Interviewer: The target is a STAS domain-containing protein from Nitrobacteraceae, with this sequence: MVSEYPKSKEAVKLPADCSIAAIREVHEMVRDAFVQRAALEIDGSSVDKADVTAIQLLISTAKTGREQGRAVALTDPSEVLRNAIRRAGFAGDAAVDRHFTHKTDGV

The starting design is an 83-residue minibinder: SDDNIPVRVRGSMKILSAEERRMVELAAQDIAEYLEENPGKTRVSVTIFFDGPEGPKRRRWVTVTVERDEDGNYTAVILVERN

Modelled complex:
């Protein structure tokens, strides 16, 4: 009688490879977690390869959650993932930053 | 490294915002880098959904297809779709 509500059931952990090579499987994982939950927490701590496809997946998931009134959060992003987000988000549009920087402000 | 691989972009992006265009251009660059690292592949496509799904409604999306030719030059073809 322990761990009846483990945190891993509420978070989906992104795999190390979230690049083009693996994004289809990552997309399915995130989508499956999204449809089964009222709120989605995405753990980015293991990511060591990321590109625009990862960022697009995260943005799309966050926008869908916002439109449906469901919380979507990115927690503990790795340095690699933070750099990919910064690359996509620093070019003068705050939509990415607004959805994800609240959890990881500043370096 | 020198970073950006030259990628020639084809296709109209008139209906895309500046942020959306930047995402498309980043996608083209990232695919080109992937093709550099994977010489057995010469063509890859990804789809970007800008507005997210809204139940049964269709939104805007872009298919970015990048191909490396026999001379090693990269071209991205952009196809924007919506309902």
């Amino acid at each position: 009688m322990v761990s009846e509500y483990p945190k891993s059931k509420e978070a989906v952990k992104l795999p190390a490879d979230c690049s083009i090579a693996a994004i289809r499987e990552v997309h399915e994982m995130v989508r499956d977690a999204f449809v089964q939950r009222a709120a989605l927490e995405i753990d980015g701590s293991s990511v060591d390869k990321a590109d625009v496809t990862a960022i697009q997946l995260l943005i799309s998931t966050a926008k869908t959650g916002r439109e449906q009134g469901r919380a979507v959060a990115l927690t503990d992003p790795s340095e690699v993932l933070r750099n990919a987000i910064r690359r996509a988000g620093f070019a003068g549009d705050a939509a990415v930053d607004r959805h994800f920087t609240h959890k990881t402000d500043g370096v | 490294s020198d970073d950006n691989i030259p990628v020639r972009v084809r296709g109209s992006m008139k209906i895309l915002s500046a942020e959306e265009r930047r995402m498309v251009e980043l996608a083209a660059q990232d695919i080109a880098e992937y093709l550099e690292e994977n010489p057995g592949k010469t063509r890859v496509s990804v789809t970007i959904f800008f507005d997210g799904p809204e139940g049964p409604k269709r939104r805007r999306w872009v298919t970015v297809t990048v191909e490396r030719d026999e001379d090693g030059n990269y071209t991205a073809v952009i196809l924007v779709e919506r309902n």

Where do the two meet?

Designer: On a mostly helical face of the target. The binder's first helix lays Met23, Leu26 and Asp30 against target Val52, and Ile31 and Tyr34 against target Ile20. Its second strand rests on target Thr53 and Gln56, and salt bridges reach target Lys49, Glu67 and Arg87. Every structure and outcome here is a computed prediction, with no laboratory measurement behind it.

Interviewer: Each round is compared with the best design so far, the reference. What does E19T do?

Designer: Predicted affinity holds level, so the start remains the reference. Binder Glu19, in the first helix, sits near the like charge of target Asp93. Threonine removes that pairing but finds no steady partner, while the binder shifts and its Met23 loses target Gln56.

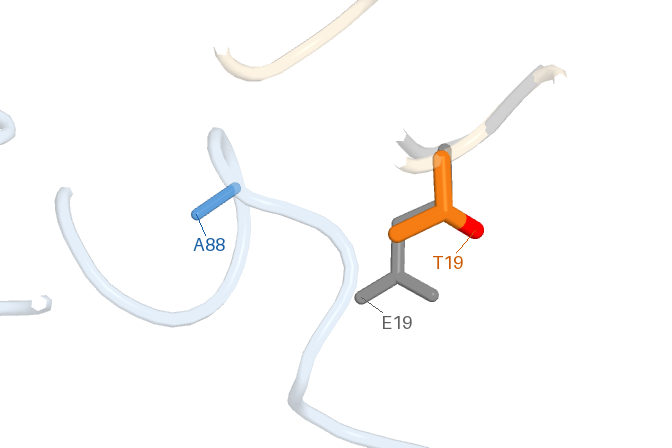
E19T is shown near target Ala88, with the old side chain gray, the new one orange and target residues blue. Here and below, any dashes link polar atoms that lie close in one sampled model; some don't hold up in repeat predictions, and the text doesn't count them.

Interviewer: What about R22E/D30E/F49L?

Designer: Predicted affinity falls sharply, and the binder cannot be placed with confidence. In the reference, binder Arg22 lies against target Ala91, and binder Phe49 grazes target Gln56 and Ser60. Binder Asp30 hydrogen-bonds to the backbone of target Val52 and forms a salt bridge with target Arg87. A longer glutamate might spoil that geometry, but the blame cannot be pinned on one replacement.

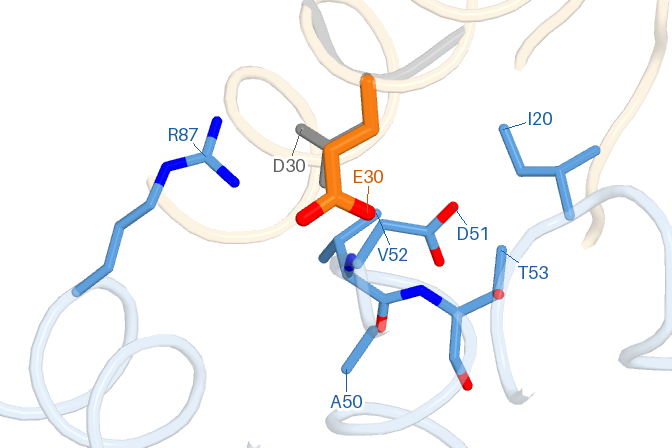
D30E is shown among target Ile20, Asp51, Val52, Thr53 and Arg87.

Interviewer: And E33R, in the first helix?

Designer: It comes out ahead in the prediction and becomes the reference. Binder Glu33 has no steady contact, and the arginine ends up near target Arg87. Like charges would ordinarily repel, so the contacts do not explain the gain.

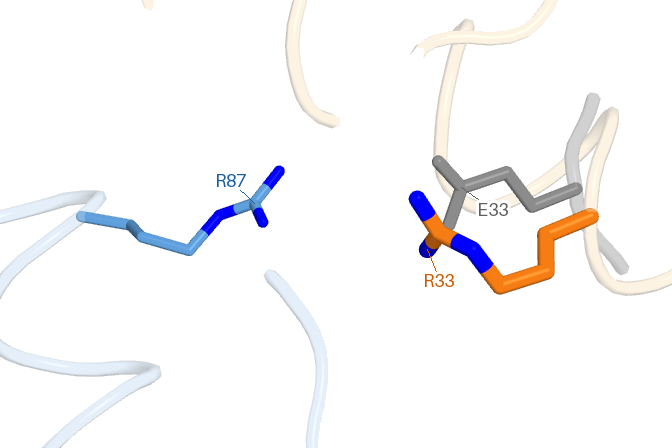
E33R is shown beside target Arg87.

Interviewer: How does S1L/N4T/D30V fare?

Designer: It comes out far behind in the prediction, with no reliable placement. Binder loop residues Ser1 and Asn4 have no steady contacts to lose, which casts suspicion on position 30 without isolating it. Valine's side chain cannot hydrogen-bond to the backbone of target Val52, and its branching suits helices poorly.

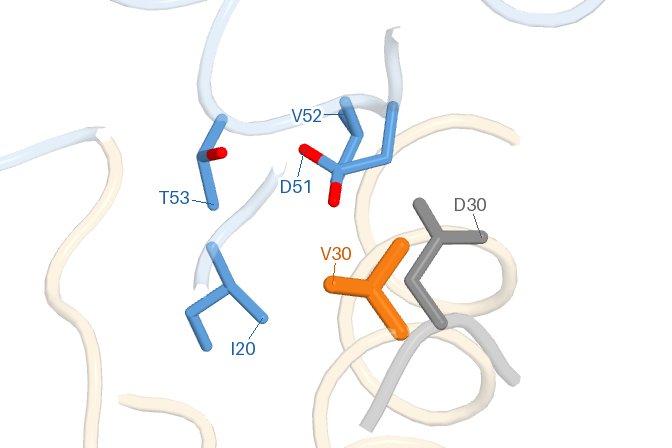
D30V is shown with target Ile20, Asp51, Val52 and Thr53.

Interviewer: What happens with I31W?

Designer: Predicted affinity falls. Binder Ile31 makes a hydrophobic contact with target Ile20, and with tryptophan the arrangement of the complex becomes uncertain. The large ring is presumably too bulky for that spot.

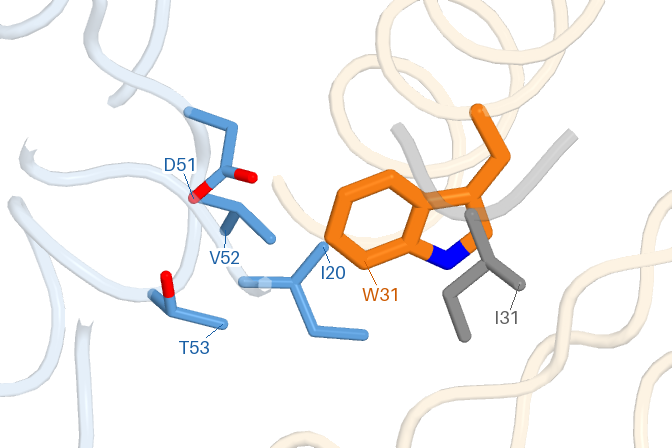
I31W is shown with target Ile20, Asp51, Val52 and Thr53.

Interviewer: And D30N on its own?

Designer: Predicted affinity falls steeply, and no dependable complex emerges. Asparagine is about the size of aspartate and would remove a like-charge pairing with target Asp51. I infer that the binder's carboxylate is worth more than that repulsion costs, perhaps as a better hydrogen-bond acceptor for the backbone of target Val52.

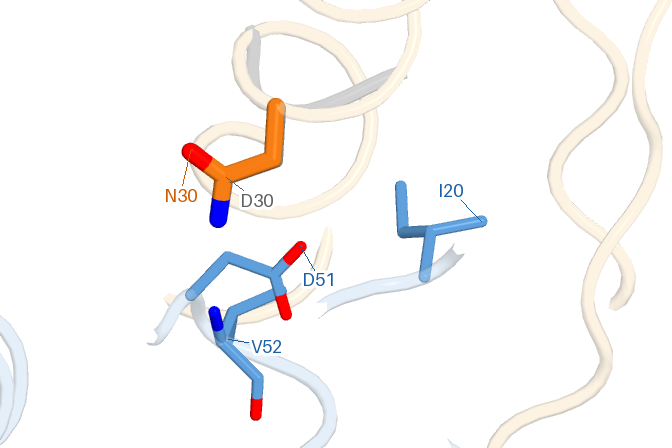
D30N is shown beside target Ile20, Asp51 and Val52.

Interviewer: What does the round with D2L/I48F/G55S give?

Designer: Predicted affinity rises, and all three replacements enter the reference. Binder loop positions 2 and 55 have no steady contact before or after. On the second strand, Ile48 meets target Gln56, whereas phenylalanine also reaches target Val52. Covering more hydrophobic surface is a plausible cause, though this round cannot separate the three.

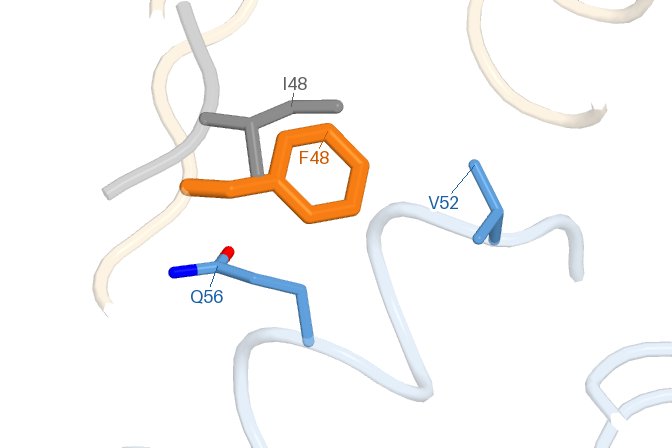
I48F is shown with target Val52 and Gln56.

Interviewer: What about E37D?

Designer: Predicted affinity is essentially unchanged, and the reference keeps Glu37. This helix residue only brushes target Lys49 in the current design, and the shorter aspartate has no steady contact. There seems to be little to lose.

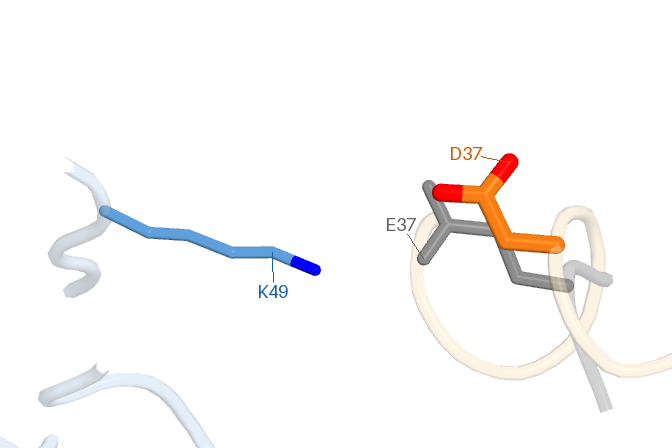
E37D is shown near target Lys49.

Interviewer: And E19M/D30N/I31M?

Designer: That variant lands far behind in the prediction, its position on the target unresolved. In the reference, binder Glu19 skims target Arg98, binder Ile31 meets target Ile20, and binder Asp30 engages the target's Val52 backbone and Arg87. D30N is very costly alone and could account for this, so the methionines cannot be judged.

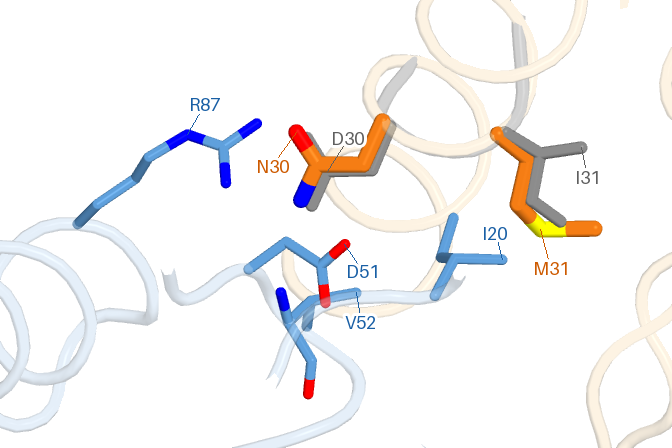
D30N and I31M are shown with target Ile20, Asp51, Val52 and Arg87.

Interviewer: How about F49Y, on the second strand?

Designer: It ties with the reference in the prediction and is not kept. Binder Phe49 lightly touches target Gln56 and Ser60, while tyrosine shows a backbone hydrogen bond with that glutamine. The bond brings no evident advantage.

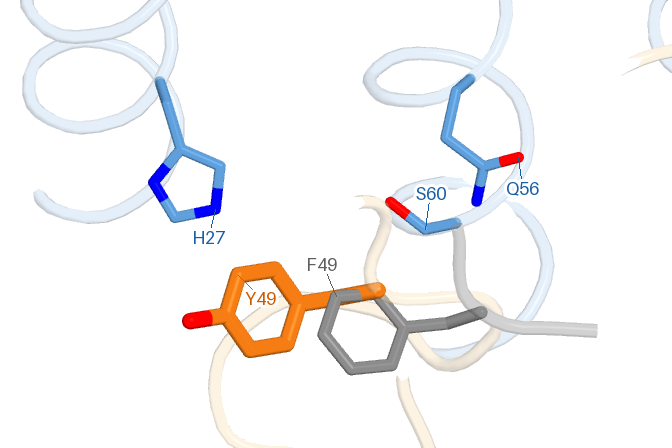
F49Y is shown with target His27, Gln56 and Ser60.

Interviewer: And next door, F48V?

Designer: Predicted affinity falls. Binder Phe48 spans target Val52 and Gln56, but valine hardly reaches the glutamine and loses Val52. This single replacement supports the idea that the ring's reach matters here.

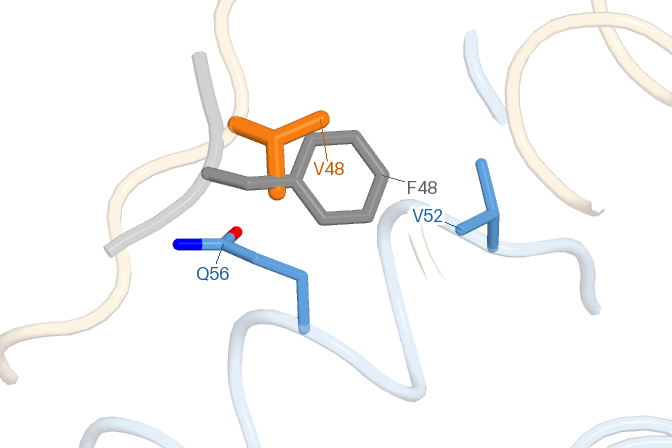
F48V is shown with target Val52 and Gln56.

Interviewer: What does I31D do?

Designer: Predicted affinity falls a long way, and the binder has no trustworthy placement. A charged group replaces the hydrocarbon lying against target Ile20, probably where it would have to shed water without gaining a partner. Together with tryptophan, this suggests that binder position 31 needs both hydrophobicity and moderate size.

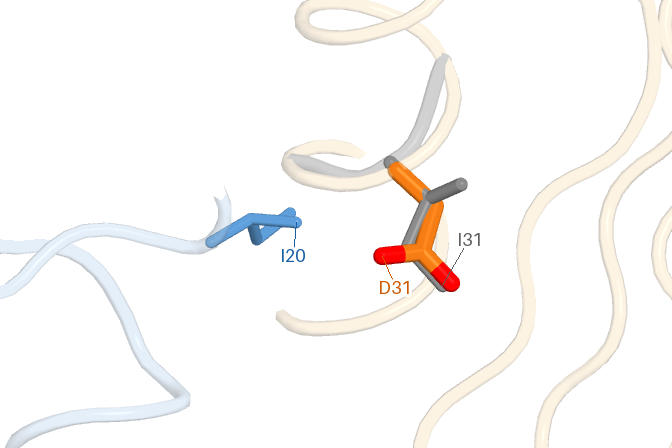
I31D is shown beside target Ile20.

Interviewer: What about A27L?

Designer: It comes out far ahead in the prediction and is the new reference. Binder Ala27, in the first helix, scarcely reaches target Val52, whereas leucine sits against it. Binder Gln29 also gains a hydrogen bond to target Arg87. Leucine suits a helix and likely fills a gap in the hydrophobic cluster around that valine.

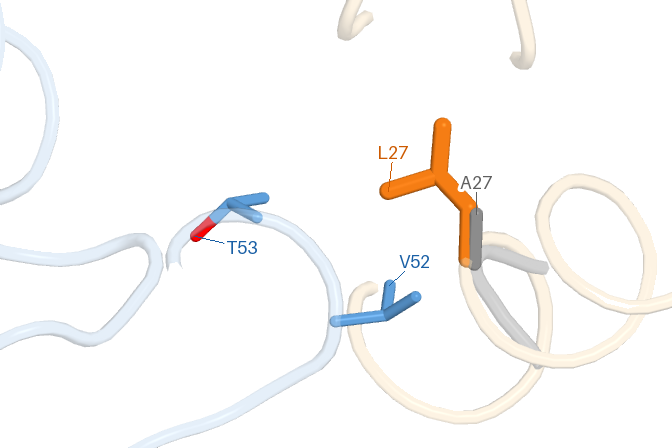
A27L is shown with target Val52 and Thr53.

Interviewer: And F49N?

Designer: Predicted affinity stays about the same, so Phe49 stays. In this reference it has a backbone hydrogen bond with target Gln56, which asparagine preserves, and binder Met23 picks up target Phe90. With tyrosine and asparagine both tolerated, the side chain at 49 appears to matter little.

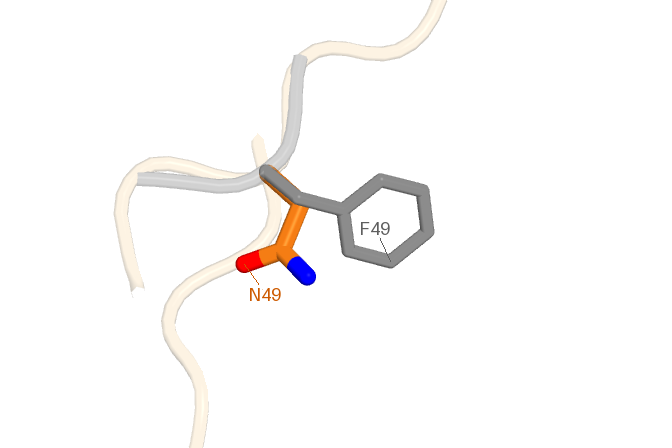
F49N is shown with no target residue close enough to be drawn.

Interviewer: How does P53I fare?

Designer: The prediction is a draw, and the reference stands. Binder Pro53, in a loop, touches target Thr64. Isoleucine adds a backbone hydrogen bond there and reaches target Arg31, Phe34, Ser60 and Thr61. Elsewhere, gains include a salt bridge from binder Glu20 to target Lys63, and losses include the bond from binder Gln29 to target Arg87 and some helix packing. These changes may cancel.

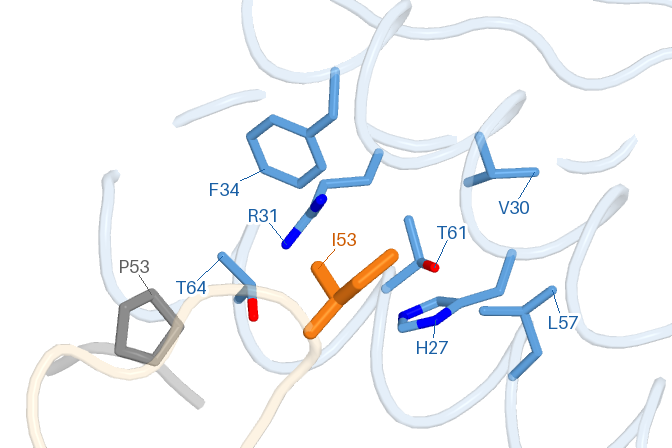
P53I is shown among target residues including Arg31, Phe34, Thr61 and Thr64.

Interviewer: What happens with L27R?

Designer: Predicted affinity falls heavily, leaving no convincing model of the complex. Binder Leu27 lies against target Val52, and arginine would bring a long, charged side chain into that hydrophobic cluster. Its advantage over alanine therefore seems to depend on nonpolar bulk that fits.

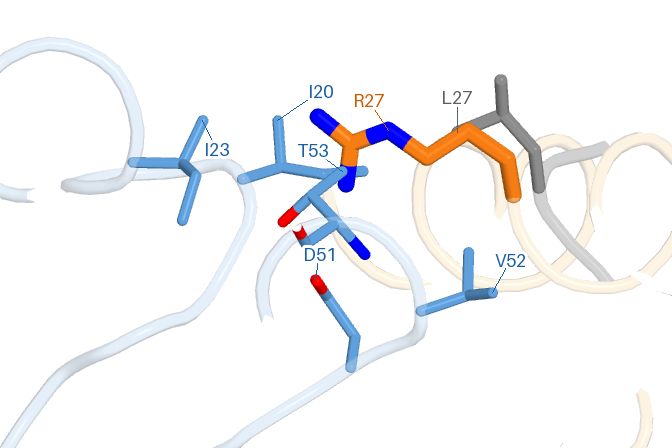
L27R is shown with target Ile20, Ile23, Asp51, Val52 and Thr53.

Interviewer: And A28P?

Designer: Predicted affinity hardly moves, and the replacement is not carried forward. Neither residue has a steady target contact. Binder Arg22 gains packing against target Ala88, while binder Asp30 loses its packing against target Val52. Proline usually disrupts a helix, and the contacts do not explain why it is tolerated here.

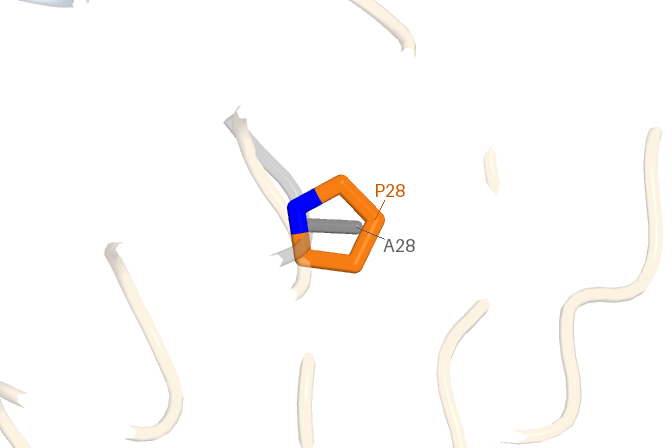
A28P is shown with no target residue near enough to appear.

Interviewer: What about F50L?

Designer: It comes out behind in the prediction. Binder Phe50, in the loop after the second strand, grazes target Gln56 and Lys63, and leucine retains only the light touch on Lys63. Binder Asp30 and Phe48 also lose their packing against target Val52, and binder Gln29 loses its bond to target Arg87. The ring may help hold other interface residues in position.

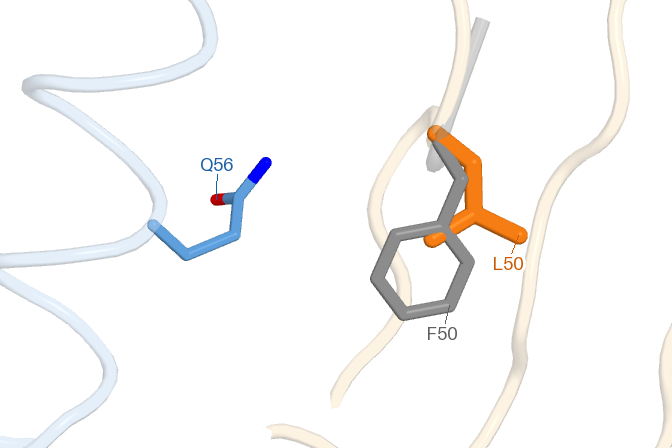
F50L is shown near target Gln56.

Interviewer: Which design is best overall?

Designer: The one carrying D2L/A27L/E33R/I48F/G55S. It comes out far ahead of the start in the prediction, with a confidently modelled interface. Its sequence is: SLDNIPVRVRGSMKILSAEERRMVELLAQDIARYLEENPGKTRVSVTFFFDGPESPKRRRWVTVTVERDEDGNYTAVILVERN

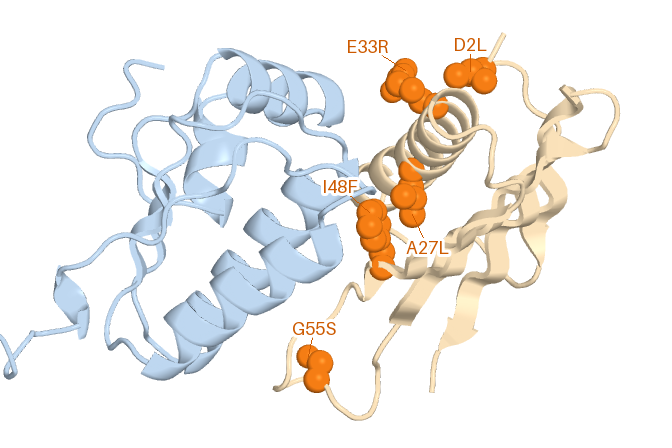
The whole final complex is shown with the target pale blue, the binder pale orange and side chains that differ from the start as orange spheres.

Interviewer: So what does this target want from a binder?

Designer: The predictions favor a hydrophobic cluster around target Val52, built from binder Met23, Leu26, Leu27 and Phe48. Leucine at 27 and phenylalanine at 48 provide reach that smaller side chains lack. They also favor aspartate at binder position 30, facing the target's Val52 backbone and Arg87, and a medium-sized hydrophobic residue such as isoleucine at 31, against target Ile20. Binder Arg33 and Phe50 are preferred too, for less obvious reasons.

They disfavor charge at binder positions 27 and 31, tryptophan at 31, smaller side chains at 48 and 50, and even the conservative exchange of Asp30 for asparagine. Binder positions 19, 28, 37, 49 and 53 tolerate the single replacements tried, without a gain in predicted affinity.